The target is the IscR-regulated protein YhgI from Porphyromonadaceae, or possibly one domain of it.

Target sequence: MTRKLPTESEIKEVLDRDVRPSLMNHSGDVQLKSIRPDGTVVVEFLGSCRFCPAALDTLESLIGGAFANSFPQSNLRVVLGGGVSDSLLSEAKRLMGKTH

Starting nanobody, numbered sequentially along its chain: QVQLVESGGGLVQPGGSLRLSCAASGIILSRSGVGWYRQAPGKQRELVARSTSYGRLTYADSVKGRFTISRDNDKSTVYLQMNSLKPEDTAVYYCNIIELDEARGELIISWGQGTQVTVSS

Modelled complex:
Amino acid sequence: MTRKLPTESEIKEVLDRDVRPSLMNHSGDVQLKSIRPDGTVVVEFLGSCRFCPAALDTLESLIGGAFANSFPQSNLRVVLGGGVSDSLLSEAKRLMGKTH
Amino acid sequence: QVQLVESGGGLVQPGGSLRLSCAASGIILSRSGVGWYRQAPGKQRELVARSTSYGRLTYADSVKGRFTISRDNDKSTVYLQMNSLKPEDTAVYYCNIIELDEARGELIISWGQGTQVTVSS
């Protein structure tokens, strides 16, 4: 049927249920910052684990997987805004290209 | 811009095999997470198999040992080999791609249109 964009409330619920607990185990956190008019979801990483190599699995598996599992009728673009540095994104790419 | 087209579904008898294909365009498949999900009538869509961009494989317990996810990066194609099919495998199967676009700081989650698999009992 028609693809449906998730609501702010639904996104917060998925983040709280499926993402934040794992990040909090590494002294990190994530929050929903906004949903743009085109449906782009903006999230922000918080806390001290900004350069943690273990967070590399988090970007694809935890966030990507959680949203894929919960919003299977939506193509989604998720922007990793705010607290995520260029250094973390560069390290994620380096490790994904090297380790697997 | 990403386009995913599934194929290979059909009607098959219990115990049979099918190979699903997902042709992906507009992405670098070798740097993407790929997966297959399925949705039976009246049920929620569920993960069947996933292969992360770094090589970790995950399978639903109900398909372990029977299904194999794979990819051919040169052909930009994701596969699901389904062996020993059972009536409970009847569903629409969907291709899923998760791409990290590091230059833009984005995750892009894309779905195909689905292909029907029917296992007659």

All structures and changes in binding described here are computed, not measured.

The first variant combines Y54N in the nanobody's CDR2 with E106K in CDR3. Y54 rests against the target's D57, while E106 lies along target R77 and V79 and forms a salt bridge with the arginine. Predicted binding outlook: likely negative. N54 only grazes D57, and K106 keeps the V79 contact but loses R77. Putting a positive charge beside an arginine is a plausible cost, although the smaller side chain at 54 may contribute. The starting design remains the baseline.

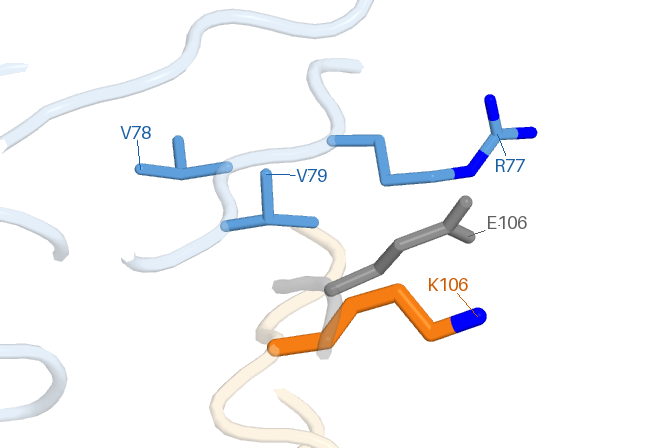
E106K beside target R77, V78 and V79, with the old side chain in gray, the new one in orange and target residues in blue. Here and below, any dashes link polar atoms that lie close in one sampled model; the description keeps to bonds found in a majority of the models.

R31K in CDR1 is paired with S53A in CDR2. R31 has no lasting contact with the target, whereas S53 hydrogen-bonds to target E60 through both backbone and side chain. Modelled in complex with the target, this variant is seemingly no different as a binder. K31 also stays clear, and A53 retains the backbone bond, which suggests that the serine hydroxyl adds little. Neither mutation is kept.

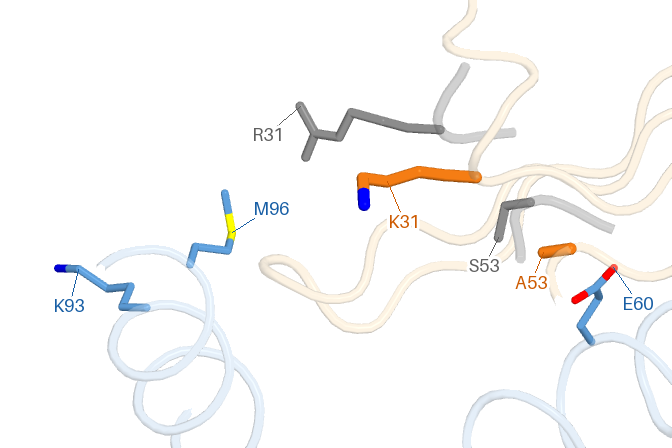
S53A and R31K, shown with target E60, K93 and M96.

S53R and Y54R change adjacent CDR2 residues, the serine bonded to target E60 and the tyrosine lying against target D57. Relative to the baseline, this variant is predicted to be a stronger binder. R53 keeps the backbone bond and forms salt bridges with both D57 and E60, while R54 adds another to D57. These two acids lie about a turn apart on one helix, and long, positive side chains probably suit the patch they form. Both arginines enter the baseline.

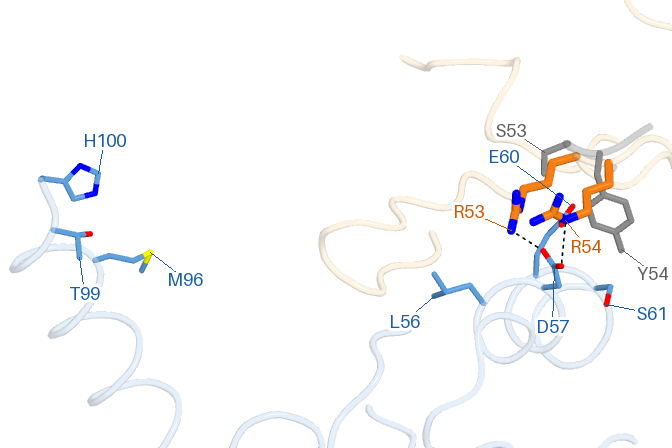
S53R and Y54R, with nearby target residues including L56, D57, E60 and S61.

R50Y in CDR2 comes with I98S in CDR3. R50 only brushes target G65, and I98 sits against target G64. Predicted binding outlook: strongly negative, with no reliable placement of the nanobody on the target. There are therefore no new contacts to interpret. Glycine leaves a helix surface open to close packing, which a small, polar serine may fail to supply, but the tyrosine could also be responsible. The baseline stands.

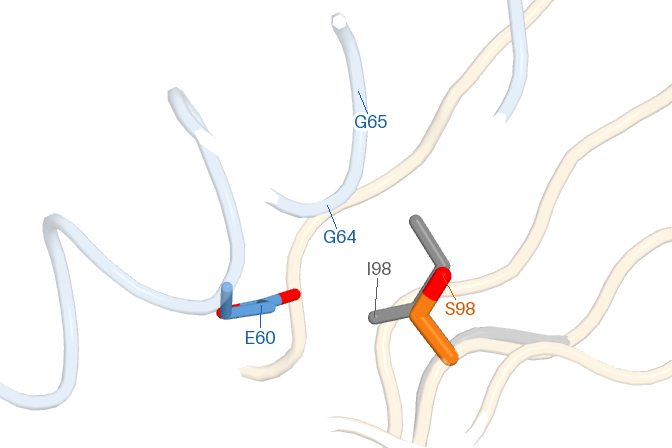
I98S near target E60, G64 and G65, with the variant overlaid on the baseline's pose.

L107I and I109V alter the stretch of CDR3 that pairs with a target strand. L107 makes a backbone hydrogen bond with target V78 and packs against V78, L59, E60 and G64, while I109 both bonds to and packs against target L76. In the modelled complex, the variant is seemingly a much weaker binder. The backbone bonds survive, but I107 loses E60 and G64, and V109 no longer packs against L76. The framework's R45 and W111 also lose hydrogen bonds to target P72. Strand pairing apparently needs the support of well-fitted side chains, and both mutations are dropped.

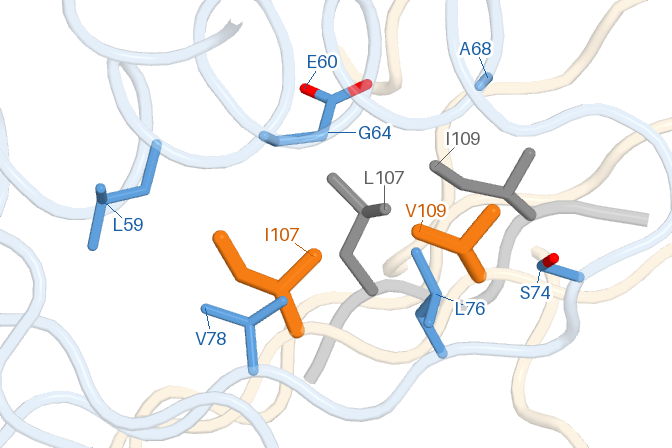
L107I and I109V among target L59, E60, G64, L76 and V78.

Another variant joins I109V to G33K in CDR1. G33 lies just within reach of target E60, and I109 holds target L76 through backbone and side chain. Against the baseline, the pair is predicted to bind far more weakly, and no dependable pose emerges. A lysine might seem suited to a nearby glutamate, but there may be no room for it. Valine at 109 has now featured in two large setbacks, though never alone. Neither change is carried forward.

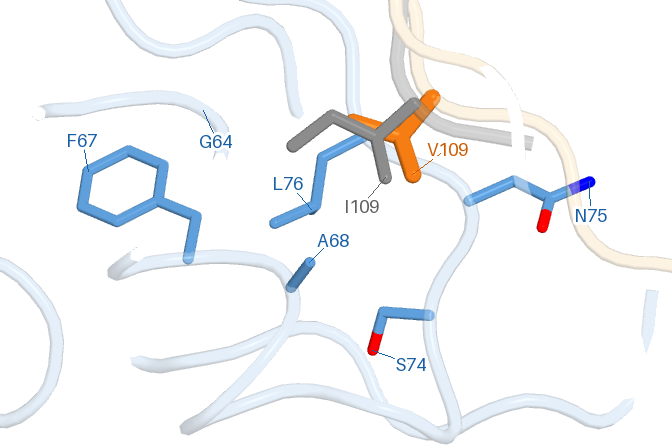
I109V near target G64, F67, A68 and L76, with the variant superimposed on the baseline's pose.

R54K and I108L are conservative exchanges. R54 forms a salt bridge with target D57, and I108 in CDR3 leans on target R77. Predicted binding outlook: likely positive. K54 and L108 make the same contacts as their predecessors, so the contacts do not explain the gain. They do suggest that either basic residue can partner D57. Both mutations join the baseline.

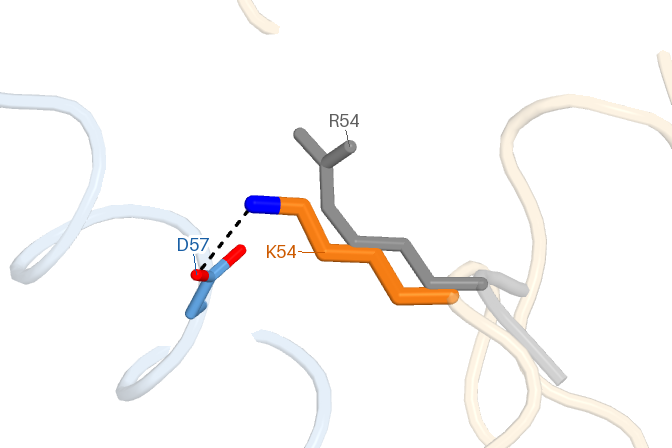
R54K beside target D57.

G33A is tested with L107F. Here the backbone of G33 hydrogen-bonds to target E60, and L107 fits among target L59, E60 and V78. Modelled with the target, the variant appears to be a much weaker binder. A33 loses its bond, F107 trades L59 for target L80, and the binder's R53 loses its backbone bond to E60 and its packing against both acids. The aromatic ring may fit poorly between helix and strand, or the added methyl at 33 may disturb the neighboring CDR2. The baseline is unchanged.

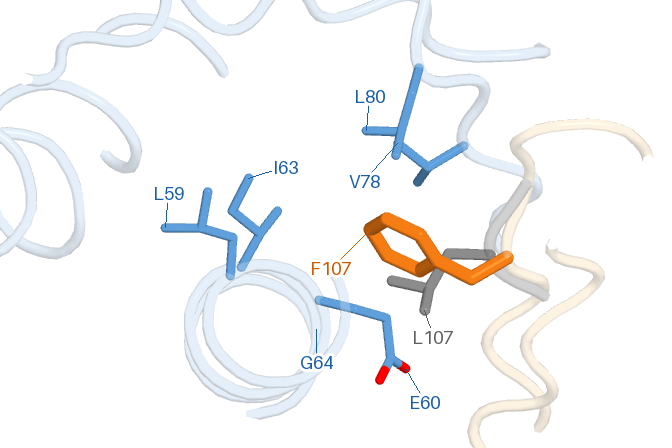
L107F among target L59, E60, I63, G64, V78 and L80.

S32Y in CDR1 and N96L at the base of CDR3 replace residues that only skim the target, at E60 and A68 respectively. As a variant of the baseline, this is predicted to be a far weaker binder. Y32 finds no stable partner and L96 stays marginal. Elsewhere, the binder's L107 and I109 gain contact with target G64, but I109 loses its packing on target L76 and R53 its packing on target D57. The larger side chains may shift the loops without adding useful contact of their own. Both are discarded.

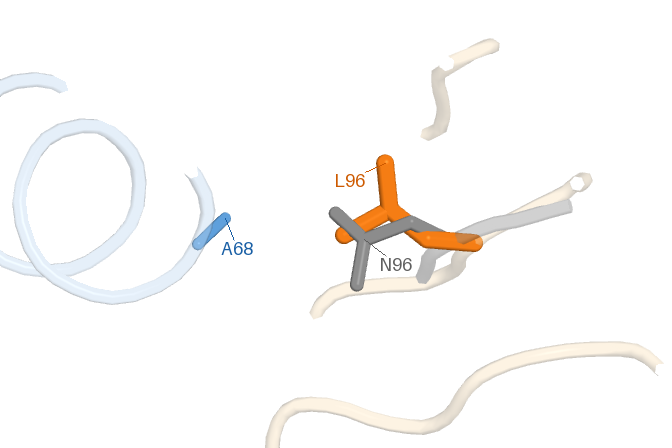
N96L near target A68.

L107W and I109W place tryptophans where leucine contacts target L59, E60 and V78 and isoleucine contacts target L76. Predicted binding outlook: strongly negative, and the complex cannot be modelled with confidence. Two bulky rings probably exceed the space between the target's helix and strand, although no reliable structure shows this. The baseline keeps its aliphatic pair.

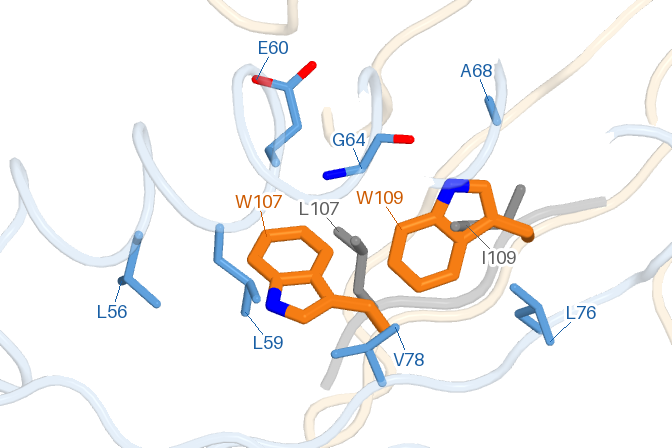
L107W and I109W overlaid on the baseline's pose, near target L59, E60, G64, A68, L76 and V78.

R50H is combined with L108I, a return to the original residue. R50 lightly touches target S61 and G65, while L108 lies against target R77. The modelled variant is seemingly a much weaker binder. I108 keeps the R77 contact and H50 just reaches target E60. Despite some new packing elsewhere, the framework's Y37 and R45 lose their hydrogen bonds to target N69 and P72. Since isoleucine served at 108 in earlier baselines, suspicion falls more on the histidine, though its effect is not isolated. Neither mutation is retained.

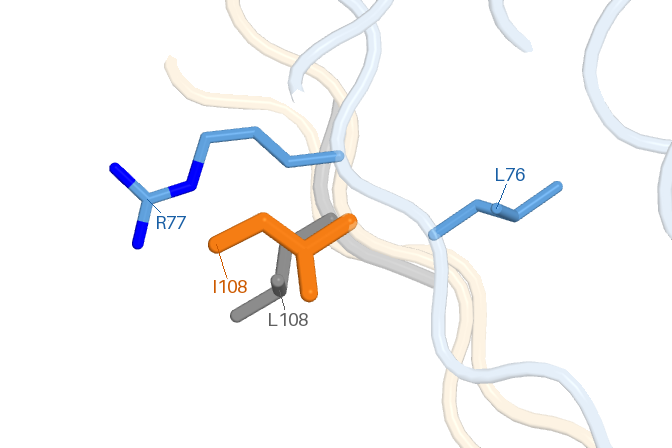
L108I beside target L76 and R77.

R50Q and I109L replace the arginine at the edge of target S61 and G65 and the isoleucine on target L76. Compared with the baseline, the variant is predicted to bind more weakly. Q50 has no steady contact, whereas L109 keeps L76 and also reaches target F67 and A68. However, the binder's Y37 loses packing on target N69, L107 on target E60, and W111 its bond to target S74. Extra contact at one position may thus be offset by a poorer fit around it. The baseline stays.

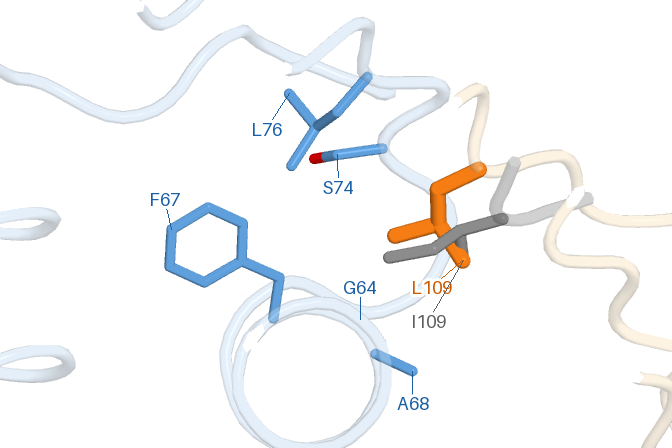
I109L among target G64, F67, A68, S74 and L76.

K54R restores arginine opposite target D57, where lysine forms a salt bridge. It comes with G105L in CDR3, where the glycine's backbone pairs with that of target L80. Predicted binding outlook: likely positive. Both interactions persist, and the binder's I109 gains packing on target G64, while W111 loses a bond to target P72. Leucine is less flexible than glycine and may steady the paired strand, but it shows no clear new packing and the cause remains uncertain. Both mutations pass into the baseline.

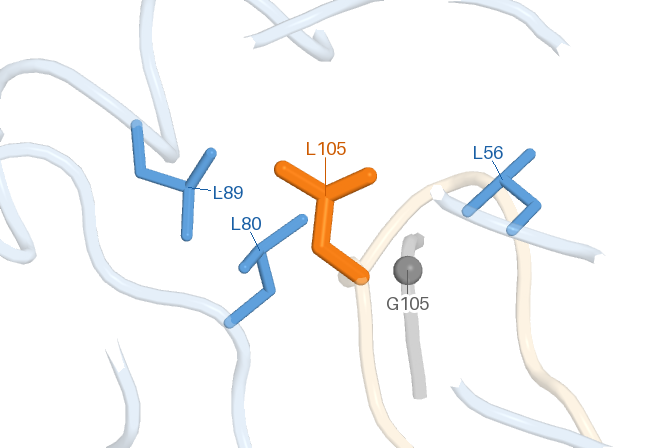
G105L with target L56, L80 and L89.

R53S and R54S exchange the two arginines bridging to target D57 for serines. In complex with the target, the variant is modelled as a weaker binder. S53 hydrogen-bonds to target E60 and S54 to D57, and the binder's R56 steps in with a salt bridge to D57. These substitutes apparently fall short of the arginine pair, in keeping with the predicted gain when it was introduced. The arginines stay.

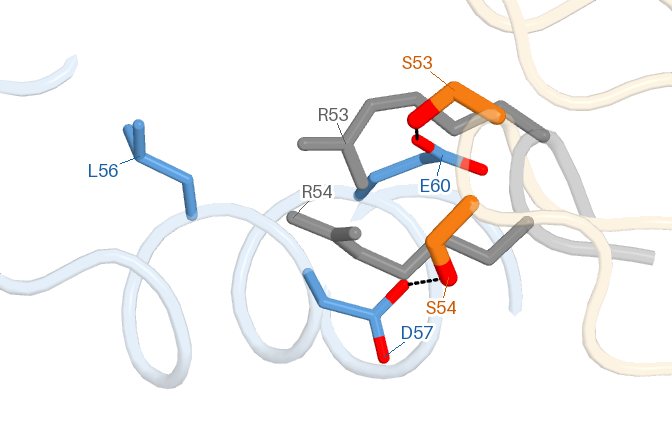
R53S and R54S facing target L56, D57 and E60.

R53N is paired with S110G in CDR3. R53 bridges to target D57 and contacts target E60, while S110 has only a glancing contact with target N75. Relative to the baseline, this is predicted to be a far weaker binder. N53 holds on to E60 but lacks the salt bridge, and G110 remains peripheral. The binder's Y37 also loses packing on target A68 and N69, and E106 on target R77. Removing both arginines cost less, so a glycine loosening the end of the CDR3 strand may add to the damage. Both mutations are set aside.

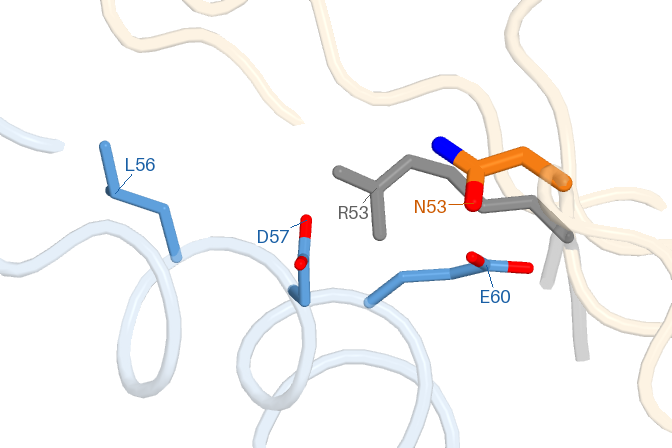
R53N near target L56, D57 and E60.

R50V and T52P change two CDR2 residues at the fringe of the interface, R50 near target S61 and G65, and T52 near target E60 and S61. Predicted binding outlook: likely negative. V50 makes no lasting contact and P52 scarcely reaches E60. The binder's R53 and R54 lose packing on target E60 and D57 respectively, and R45 shifts from target P72 to N69. Proline may reshape the loop that presents the arginines, though every variant replacing R50 has also fared worse. The baseline is retained.

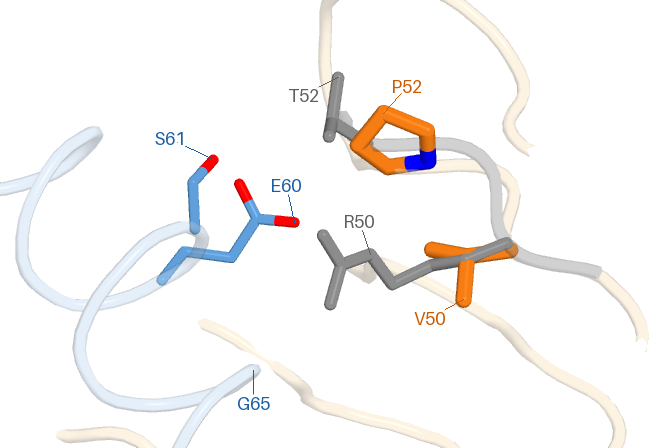
T52P and R50V with target E60, S61 and G65.

R104D and L108K both alter charge in CDR3. R104 lies loosely near target V79 and K93, and L108 rests on target R77. The variant, modelled with the target, is seemingly a weaker binder. D104 forms no stable contact despite the nearby lysine. K108 still lies along R77 but brings a like charge close to it, so repulsion is a reasonable explanation. Neither mutation is adopted.

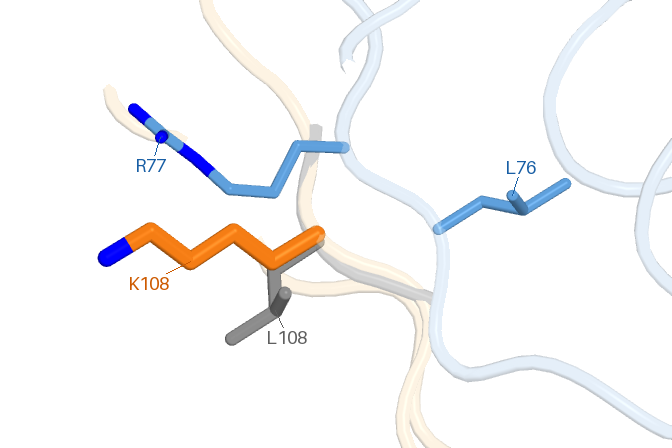
L108K next to target L76 and R77.

The best design overall carries S53R, Y54R, G105L and I108L. It has a confidently modelled interface and is predicted to bind far better than the starting nanobody.

Final sequence: QVQLVESGGGLVQPGGSLRLSCAASGIILSRSGVGWYRQAPGKQRELVARSTRRGRLTYADSVKGRFTISRDNDKSTVYLQMNSLKPEDTAVYYCNIIELDEARLELLISWGQGTQVTVSS

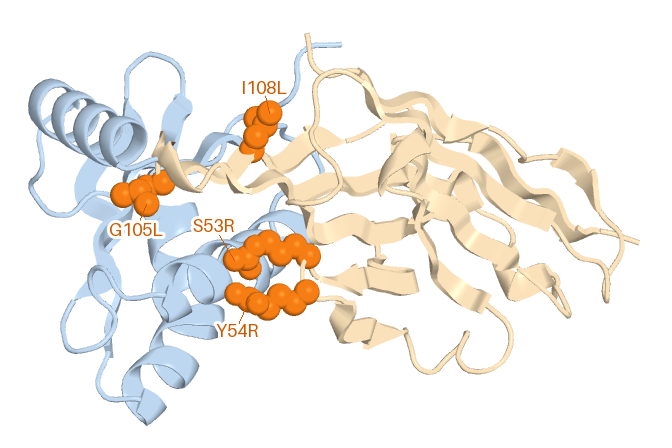
The final complex, with the target in pale blue, the binder in pale orange and side chains that differ from the start as orange spheres.

The predictions favor a binder that pairs its CDR3 backbone with the target's strand, joining binder positions 105, 107 and 109 to target L80, V78 and L76. Medium-sized aliphatic side chains fill the space toward the helix, with L107 against target L59, E60 and V78, I109 against target G64, F67 and L76, and I98 against target E60 and G64. Leucine is also favored at 105 and 108, though neither was tested alone. On the framework side, Y37, R45 and W111, never varied, cover target A68, N69 and P72.

Charge is best matched locally. The acidic D57 and E60 of the target favor arginine at binder position 53 and arginine or lysine at 54, while target R77 is suited by glutamate at 106 and a nonpolar neighbor at 108.

The predictions argue against lysine beside target R77, aromatic rings or changed branching at 107, and a smaller or much larger residue at 109. They also counsel caution in enlarging the binder's S32 or G33, replacing N96 or R50, or placing proline at 52 or glycine at 110, although these positions make little direct contact. Because every mutation was tested with a partner, these preferences are firmest where several variants agree.